The target is a bacterial MaoC-like domain-containing protein.

Target sequence: MNTFTYDEITVGQKITFQAGITPEHMEMFRAITGDQNPLHTDPAFARGKGQPGRVVYGMLTAAFLSTVAGVYLPGERSLIHEVNVKFVKPLLLYNSGDLSITAEVTEKHDLFRQLTLKVSVVDAKGIKVLRAVMKVGVSE

The binder is a nanobody, which began as: QLQLVESGGGLVQAGGSMRLSCAASGSISGYLMGWHRQAPGKQRELVAAIYNELTAYDDSVKGRFTISRDNTKNTVYLQMNSLKVEDTAVYYCARHPNPFSSKRYWGQGTQVTVSS

Here is the predicted structure of the unmutated complex.
Amino acid sequence: MNTFTYDEITVGQKITFQAGITPEHMEMFRAITGDQNPLHTDPAFARGKGQPGRVVYGMLTAAFLSTVAGVYLPGERSLIHEVNVKFVKPLLLYNSGDLSITAEVTEKHDLFRQLTLKVSVVDAKGIKVLRAVMKVGVSE
Amino acid sequence: QLQLVESGGGLVQAGGSMRLSCAASGSISGYLMGWHRQAPGKQRELVAAIYNELTAYDDSVKGRFTISRDNTKNTVYLQMNSLKVEDTAVYYCARHPNPFSSKRYWGQGTQVTVSS
Repeated sequence: MNTFTYDEITVGQKITFQAGITPEHMEMFRAITGDQNPLHTDPAFARGKGQPGRVVYGMLTAAFLSTVAGVYLPGERSLIHEVNVKFVKPLLLYNSGDLSITAEVTEKHDLFRQLTLKVSVVDAKGIKVLRAVMKVGVSE
Repeated sequence: QLQLVESGGGLVQAGGSMRLSCAASGSISGYLMGWHRQAPGKQRELVAAIYNELTAYDDSVKGRFTISRDNTKNTVYLQMNSLKVEDTAVYYCARHPNPFSSKRYWGQGTQVTVSS
């Protein structure tokens, strides 16, 4: 858990961490959210939609944005103000075992003590599946 | 190193019941745990998962199987009722090292055979 202060953070600062999504995560997300879409649970249904297997919930992939802010950059002092997410490509469950999440500070807004973060999620094959821009406050 | 040991498998007639246990050598409190199964010639598939009081099930077992845990015994259970021949598989217990890791600690498995 990082504890960066606003003044310690510089434009261009980056973090990268590794993560993965398993069938357990998928079923827990389904249970929590009630999202029963068979694209995520039924391989035959997914194949009928032109996907080679089960597709990860886009919003579950996006959940790593919470970890970006709350654990890494700035960490404990974070409060997320705004998130804008683009789902660039479907993430297949069998490609979700080795995700790389990178965040970079692109701007600082001193009046509000706010960071702008550019975030990407890249799958095991190096393909970007999600990109986002976050506005994150940094408390004293 | 965390060790997981499954027990309780065996032969059972269709319509019967069986309870599997997964004993961990360390704490399971606050960890995501799963039961998986692998039938001959098939890929290993998730059956049920538990995180604290939250449980989730594959549709093929929902209403028939119940996952539970006893944190004081570091043990996860799978109660299997109304067993079907298609439930025949090796059943494996898994524990995640943290909430978002794809790496899991696995047991060696216990065979469940459902005869008609």

The site centers on a target helix bearing charged Glu24, Glu27 and Arg30 alongside nonpolar Met28 and Ile32. Nearby lie the strand and loop from Phe17 to Thr22, with Phe64 and Gly97 from other parts of the chain. The starting nanobody met this surface with its framework and all three complementarity-determining regions (CDRs). Numbering is sequential along each chain rather than by an antibody scheme. All structures and binding effects described here were computed, not measured.

## Step 1: A56I and P99Q

With A56I and P99Q, the nanobody was predicted to bind far worse. In CDR2, Ala56 had rested against target Glu27 and Met28, while Pro99 in CDR3 made a backbone hydrogen bond to target His25. The variant could not be placed reliably, and neither mutation could be singled out.

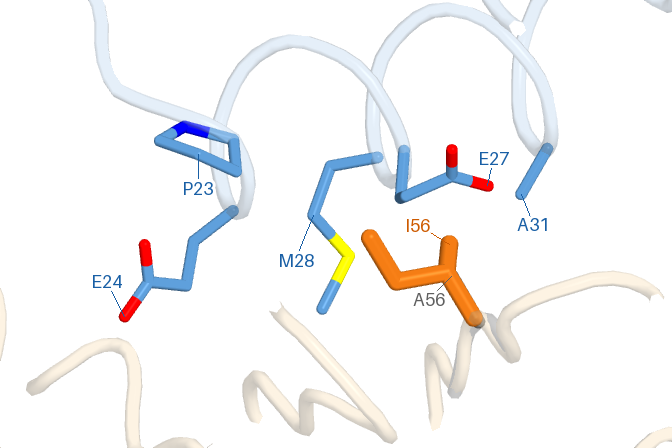
A56I overlaid on the earlier pose, with the old side chain gray, the new one orange, and target Pro23, Glu24, Glu27, Met28 and Ala31 blue. Throughout, dashed lines are the polar contacts of just the one model drawn; a bond that most other predictions lack is treated as absent in the text.

## Step 2: Y57L

Y57L gave a better predicted binder, which became the running best. Tyrosine and leucine at this CDR2 position both only grazed target Glu27 and Arg30, so the contacts did not explain the gain.

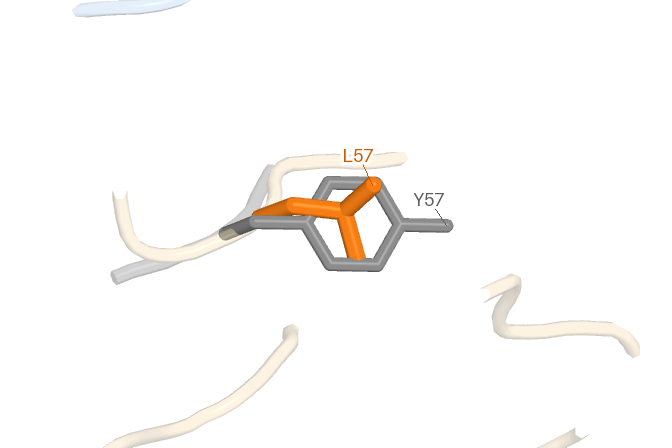
Y57L, with no target residue near enough to be drawn.

## Step 3: I50R

After I50R, predicted binding was essentially unchanged, and the mutation was not kept. Both side chains made only marginal contact with target Met28, which may be why this CDR2 position tolerated a charge.

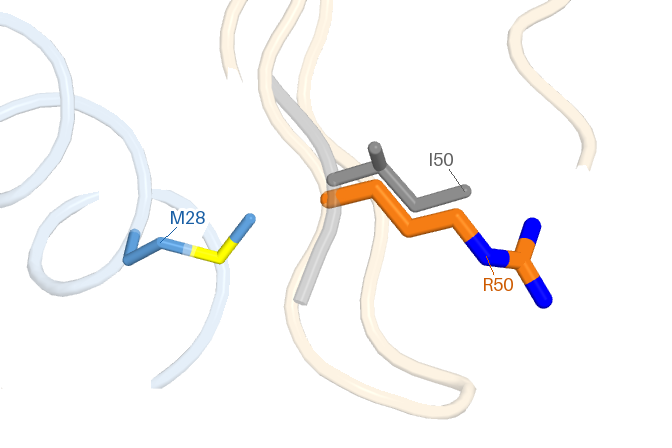
I50R beside target Met28.

## Step 4: I28V, L57Y and R104Y

Combining I28V, L57Y and R104Y was computed to be strongly unfavorable, leaving no dependable pose. Binder Ile28 had made no lasting contact, and Leu57 very little. Arg104 in CDR3, however, had lain against target Thr22 and formed a salt bridge with Glu24. Neutral tyrosine cannot replace that charge pairing, a plausible cause that was not tested alone.

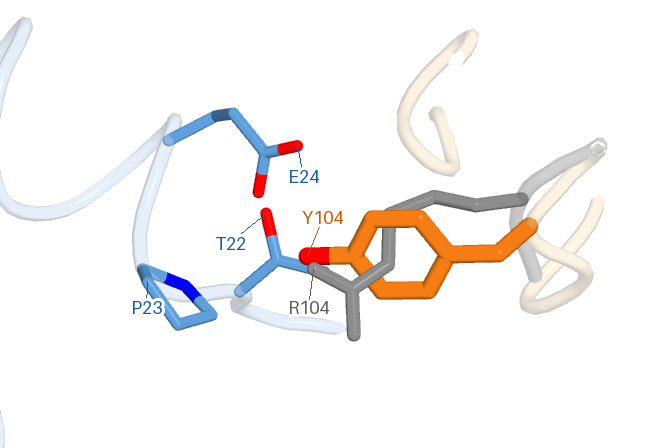
R104Y overlaid on the earlier pose, near target Thr22, Pro23 and Glu24.

## Step 5: F100I

F100I sharply reduced predicted binding. Phe100 in CDR3 had leaned on target Ala19 and Phe64 and shared a backbone hydrogen bond with Gly20, whereas the variant found no convincing placement. Isoleucine is also hydrophobic, so shape probably mattered: it branches right beside the backbone, which can restrict a loop's conformation.

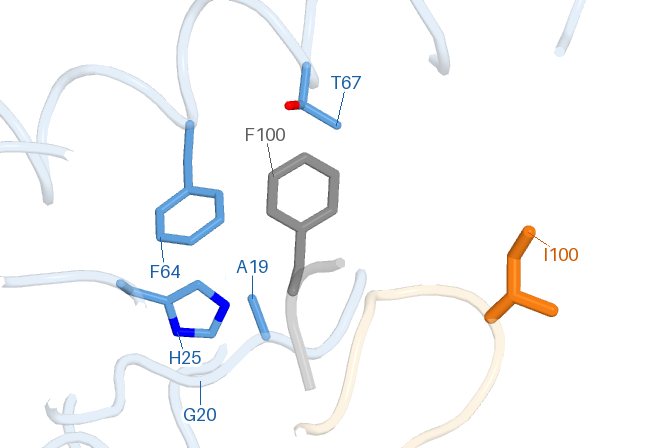
F100I overlaid on the earlier pose, among target Ala19, Gly20, His25, Phe64 and Thr67.

## Step 6: L57Y, P97A and S102A

Together, L57Y, P97A and S102A improved predicted binding, and all three entered the running best. The restored Tyr57 made a backbone hydrogen bond to target Arg30. In CDR3, Ala102 stayed against target Gly20 and Gly97 but lacked serine's hydrogen bond to the Gly97 backbone. Binder position 97 had no steady contact either way, though removing proline may have let the loop relax. The individual contributions remained unresolved.

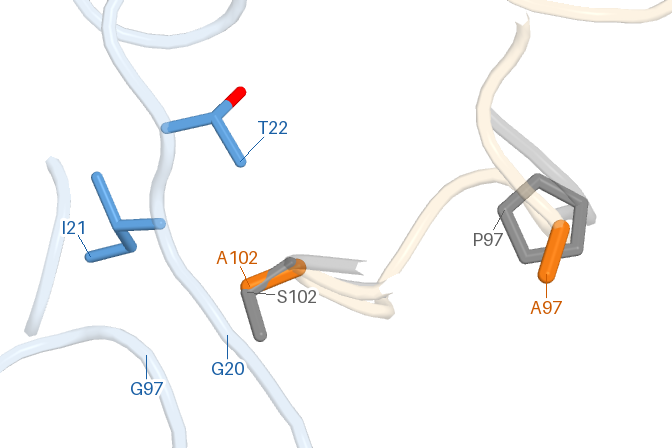
S102A and P97A with target Gly20, Ile21, Thr22 and Gly97.

## Step 7: L32T, G34N and F100D

The L32T, G34N and F100D variant was a much poorer predicted binder, with no trustworthy pose. In CDR1, Leu32 had covered target Glu24, His25 and Met28, and Gly34 had skimmed Glu24. Phe100 had held its backbone bond to target Gly20. Replacing two hydrophobic side chains with polar ones may have hurt, as may crowding at position 34.

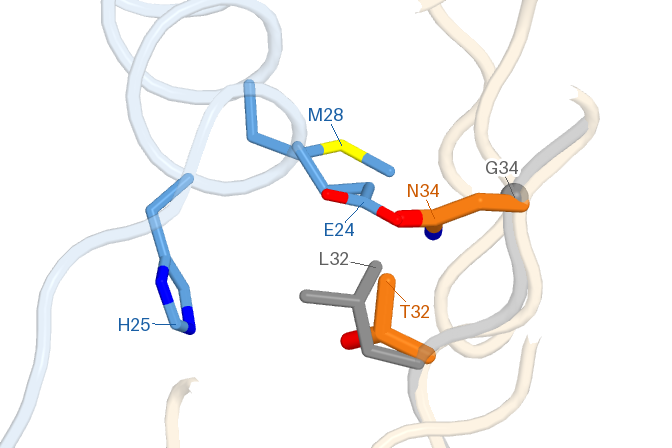
L32T and G34N overlaid on the earlier pose, facing target Glu24, His25 and Met28.

## Step 8: A56S and H96L

Pairing A56S with H96L greatly reduced predicted binding, and the complex became uncertain. Ala56 had touched target Glu27 and Met28. His96 in CDR3 had sat against target Thr22 and Glu24, hydrogen bonding to the threonine. Leucine's side chain cannot make that bond, although the serine could also have contributed.

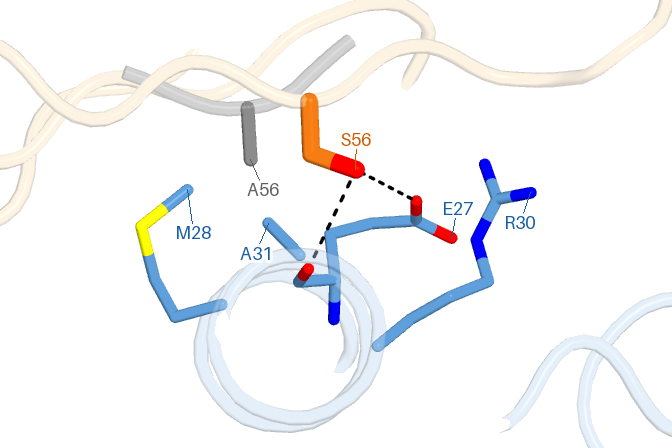
A56S near target Glu27, Met28, Arg30 and Ala31.

## Step 9: L32F, L54R and D58Y

L32F, L54R and D58Y were jointly computed to be highly unfavorable, and no reliable pose emerged. Replacing Asp58 removed a negative charge near target Glu27, which in principle relieves repulsion. Any benefit may have been outweighed by enlarging Leu32 against the helix, or by putting a charge where Leu54 had met nonpolar target Met28 and Ile32.

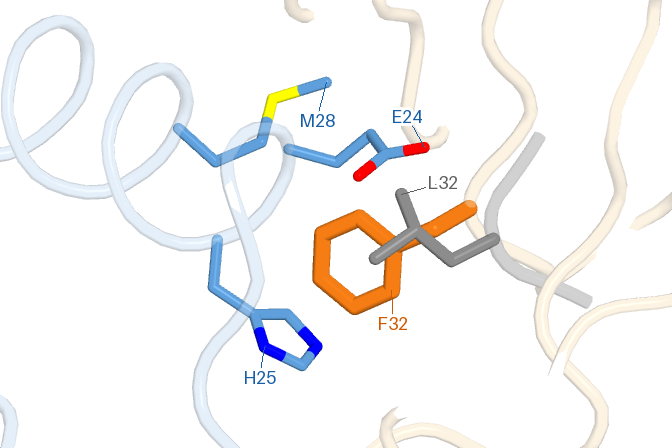
L32F with target Glu24, His25 and Met28.

## Step 10: G34A

G34A left predicted binding about the same and was not carried forward. The added methyl group settled against target Glu24, which glycine had scarcely reached. Elsewhere, Leu32 lost contact with target His25, and Asp58 no longer sat close to target Glu27. These small shifts may have canceled out.

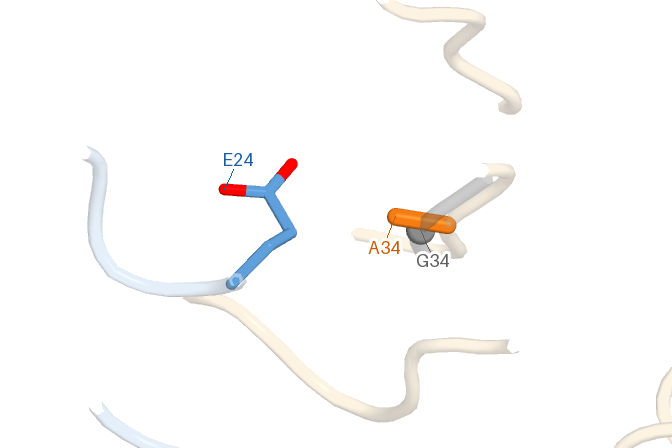
G34A next to target Glu24.

## Step 11: L32H

L32H alone produced a far poorer predicted binder that could not be positioned with confidence. Leucine had fitted against target Glu24, His25 and Met28. Histidine's flat, polar ring was probably a poor substitute, particularly beside the nonpolar methionine.

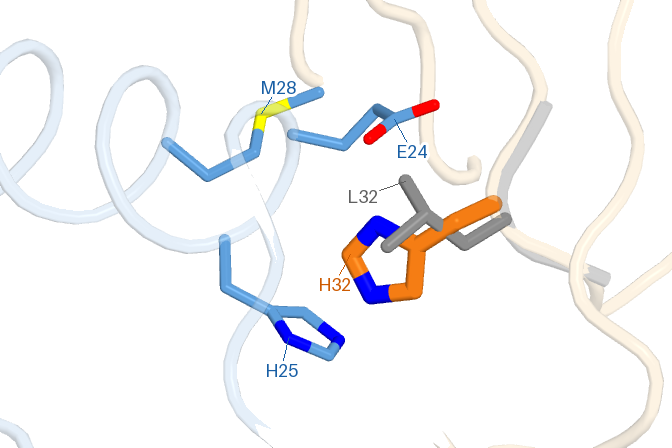
L32H facing target Glu24, His25 and Met28.

## Step 12: Y51L, A97E and A102S

With Y51L, A97E and A102S, predicted binding was roughly unchanged, so the running best stood. Binder position 51 still only brushed target Met28, and position 97 still lacked a steady partner. Ser102 regained its hydrogen bond to the target Gly97 backbone, showing that a variant can add a bond without a net predicted gain.

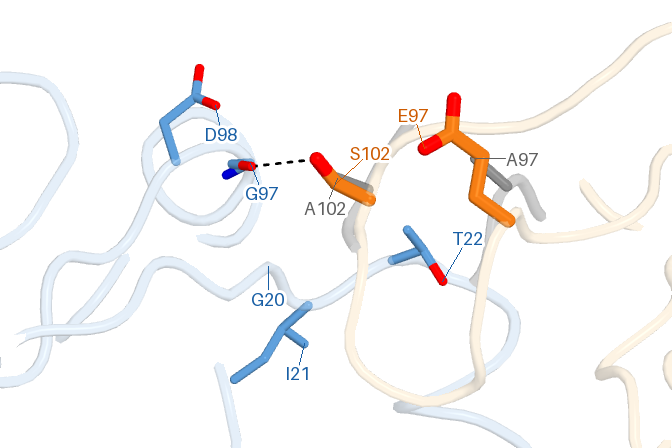
A102S and A97E with target Gly20, Ile21, Thr22, Gly97 and Asp98.

## Step 13: Y57A and F100L

The design carrying Y57A and F100L was predicted to bind better and became the running best. Leu100 kept the backbone bond to target Gly20 and nestled against Phe17, Ala19, Phe64 and Thr67, packing that Phe100 had lacked in the previous running best. Ala57 gave up the hydrogen bond to target Arg30, and Ala56 lost contact with target Met28. Leucine branches farther from the backbone than isoleucine and may have suited this largely nonpolar patch, but its effect was not separated from that of Y57A.

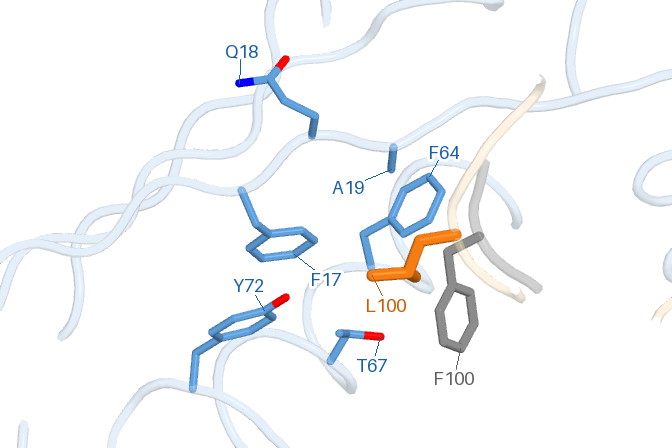
F100L among target Phe17, Gln18, Ala19, Phe64, Thr67 and Tyr72.

## Step 14: A56Y

A56Y was computed to be very unfavorable. Tyrosine still contacted target Glu27, and Leu54 newly reached target Ala31. In the framework, however, Leu46 lost its contact with target Glu27, and Asp59 its salt bridge to target Arg30. The bulky ring probably shifted the nanobody against the helix.

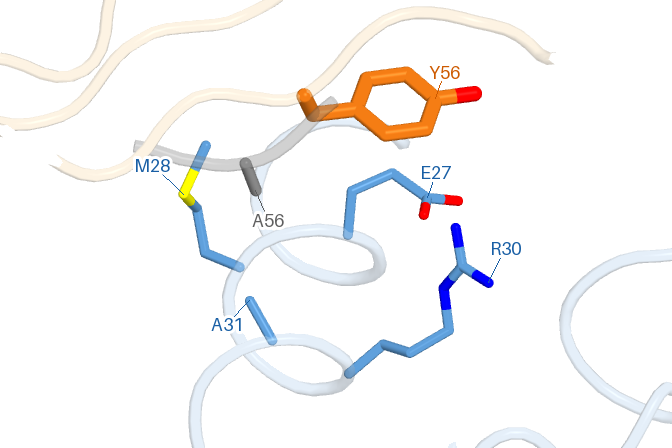
A56Y beside target Glu27, Met28, Arg30 and Ala31.

## Step 15: G34Y

G34Y reduced predicted binding drastically and left no credible pose. Glycine had only just reached target Glu24. Given the tolerance for alanine in step 10, there seemed to be room for a methyl group but not an aromatic ring.

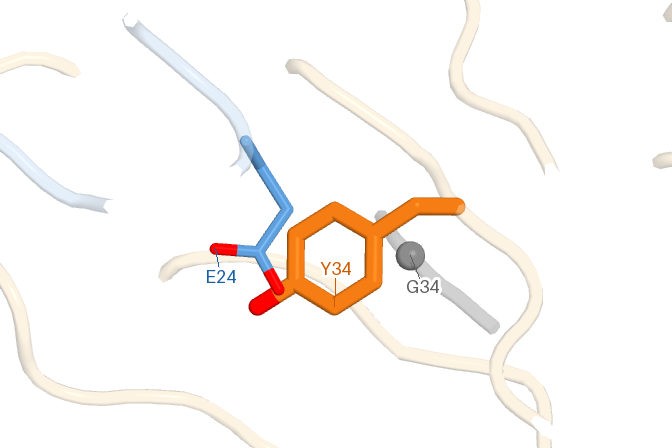
G34Y near target Glu24.

## Step 16: P99N

The P99N variant was predicted to bind much worse, and its placement was uncertain. Pro99 had only lightly touched target His25 in the running best, so direct contact explained little. Its ring may instead have held CDR3 in shape beside Leu100.

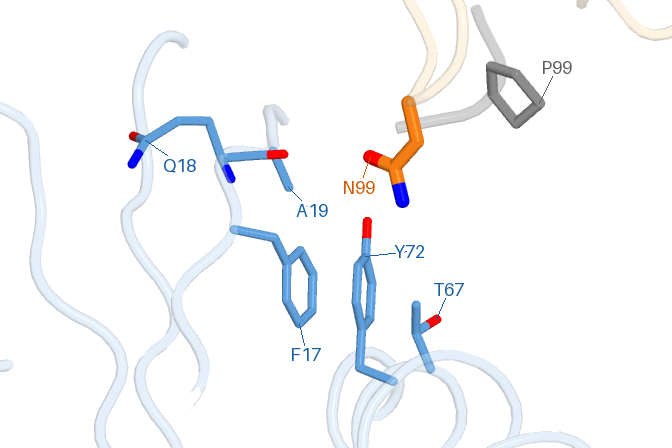
P99N overlaid on the earlier pose, with target Phe17, Gln18, Ala19, Thr67 and Tyr72.

## Step 17: H96S and A102D

H96S with A102D made a much poorer predicted binder, lacking a settled pose. Serine was probably too short to reproduce His96's contacts with target Thr22 and Glu24. Aspartate brought bulk and charge where Ala102 had lain close to target Gly20 and Gly97. Either could have been responsible.

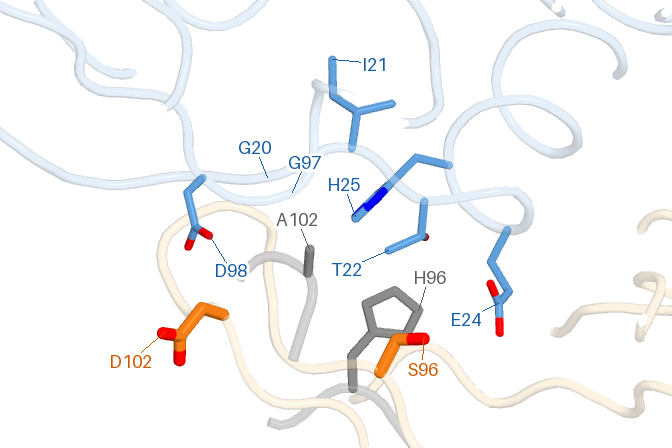
A102D and H96S overlaid on the earlier pose, near target Gly20, Thr22, Glu24, His25, Gly97 and Asp98.

## Step 18: Y51T, A57L and R104S

Following Y51T, A57L and R104S, predicted binding was severely reduced, with no reliable complex. Tyr51 and Ala57 had made only glancing contacts, whereas Arg104 had engaged target Thr22 and Glu24. As in step 4, losing its salt bridge was a likely but unproven cause.

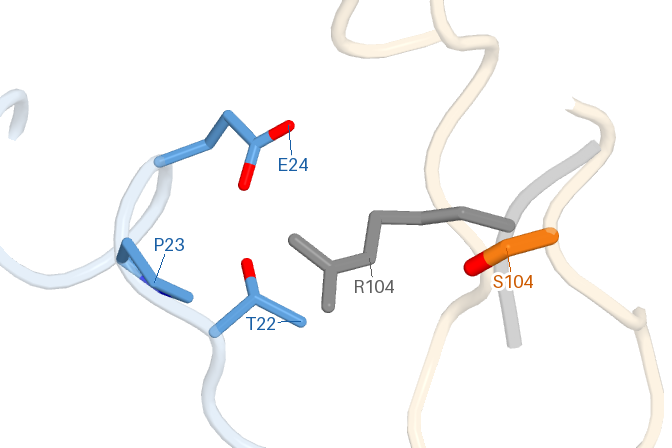
R104S overlaid on the earlier pose, beside target Thr22, Pro23 and Glu24.

## What the predictions favor

The best design overall came from step 13 and differed from the start by Y57A, P97A, F100L and S102A. It was predicted to bind far better than the starting nanobody, with moderate confidence in the modelled interface.

Final sequence: QLQLVESGGGLVQAGGSMRLSCAASGSISGYLMGWHRQAPGKQRELVAAIYNELTAADDSVKGRFTISRDNTKNTVYLQMNSLKVEDTAVYYCARHANPLSAKRYWGQGTQVTVSS

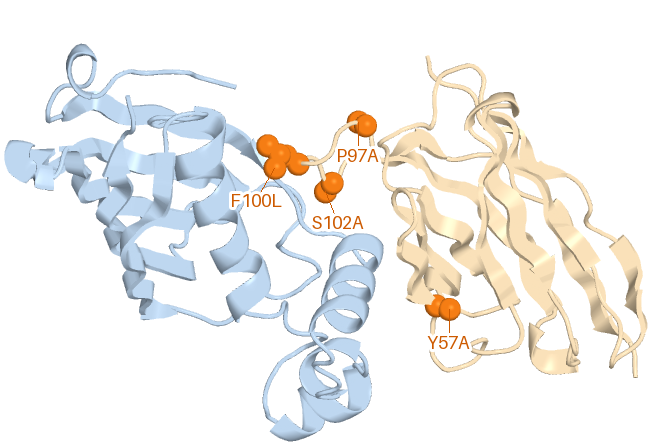
The final complex, with the target pale blue, the binder pale orange and side chains that differ from the start as orange spheres.

The predictions favor polar partners around target Thr22 and Glu24: hydrogen bonds from binder His96 and framework His36, respectively, and a salt bridge from Arg104 to Glu24. Farther along the helix, they favor acidic Asp59 opposite target Arg30. Aliphatic binder side chains supply the packing, with Leu32 and Leu54 over target Met28, and Leu46 and Ala49 beside target Glu24. In CDR3, the preferred arrangement keeps Pro99, sets Leu100 against the patch around target Phe17 and Phe64, and places a small residue at 102.

The predictions argue against bulky rings at binder positions 34 and 56, histidine at 32, asparagine at 99 and isoleucine at 100. Replacing His96 or Arg104, or adding charge at 54, 100 or 102, also looks risky, although that evidence comes only from combined mutations.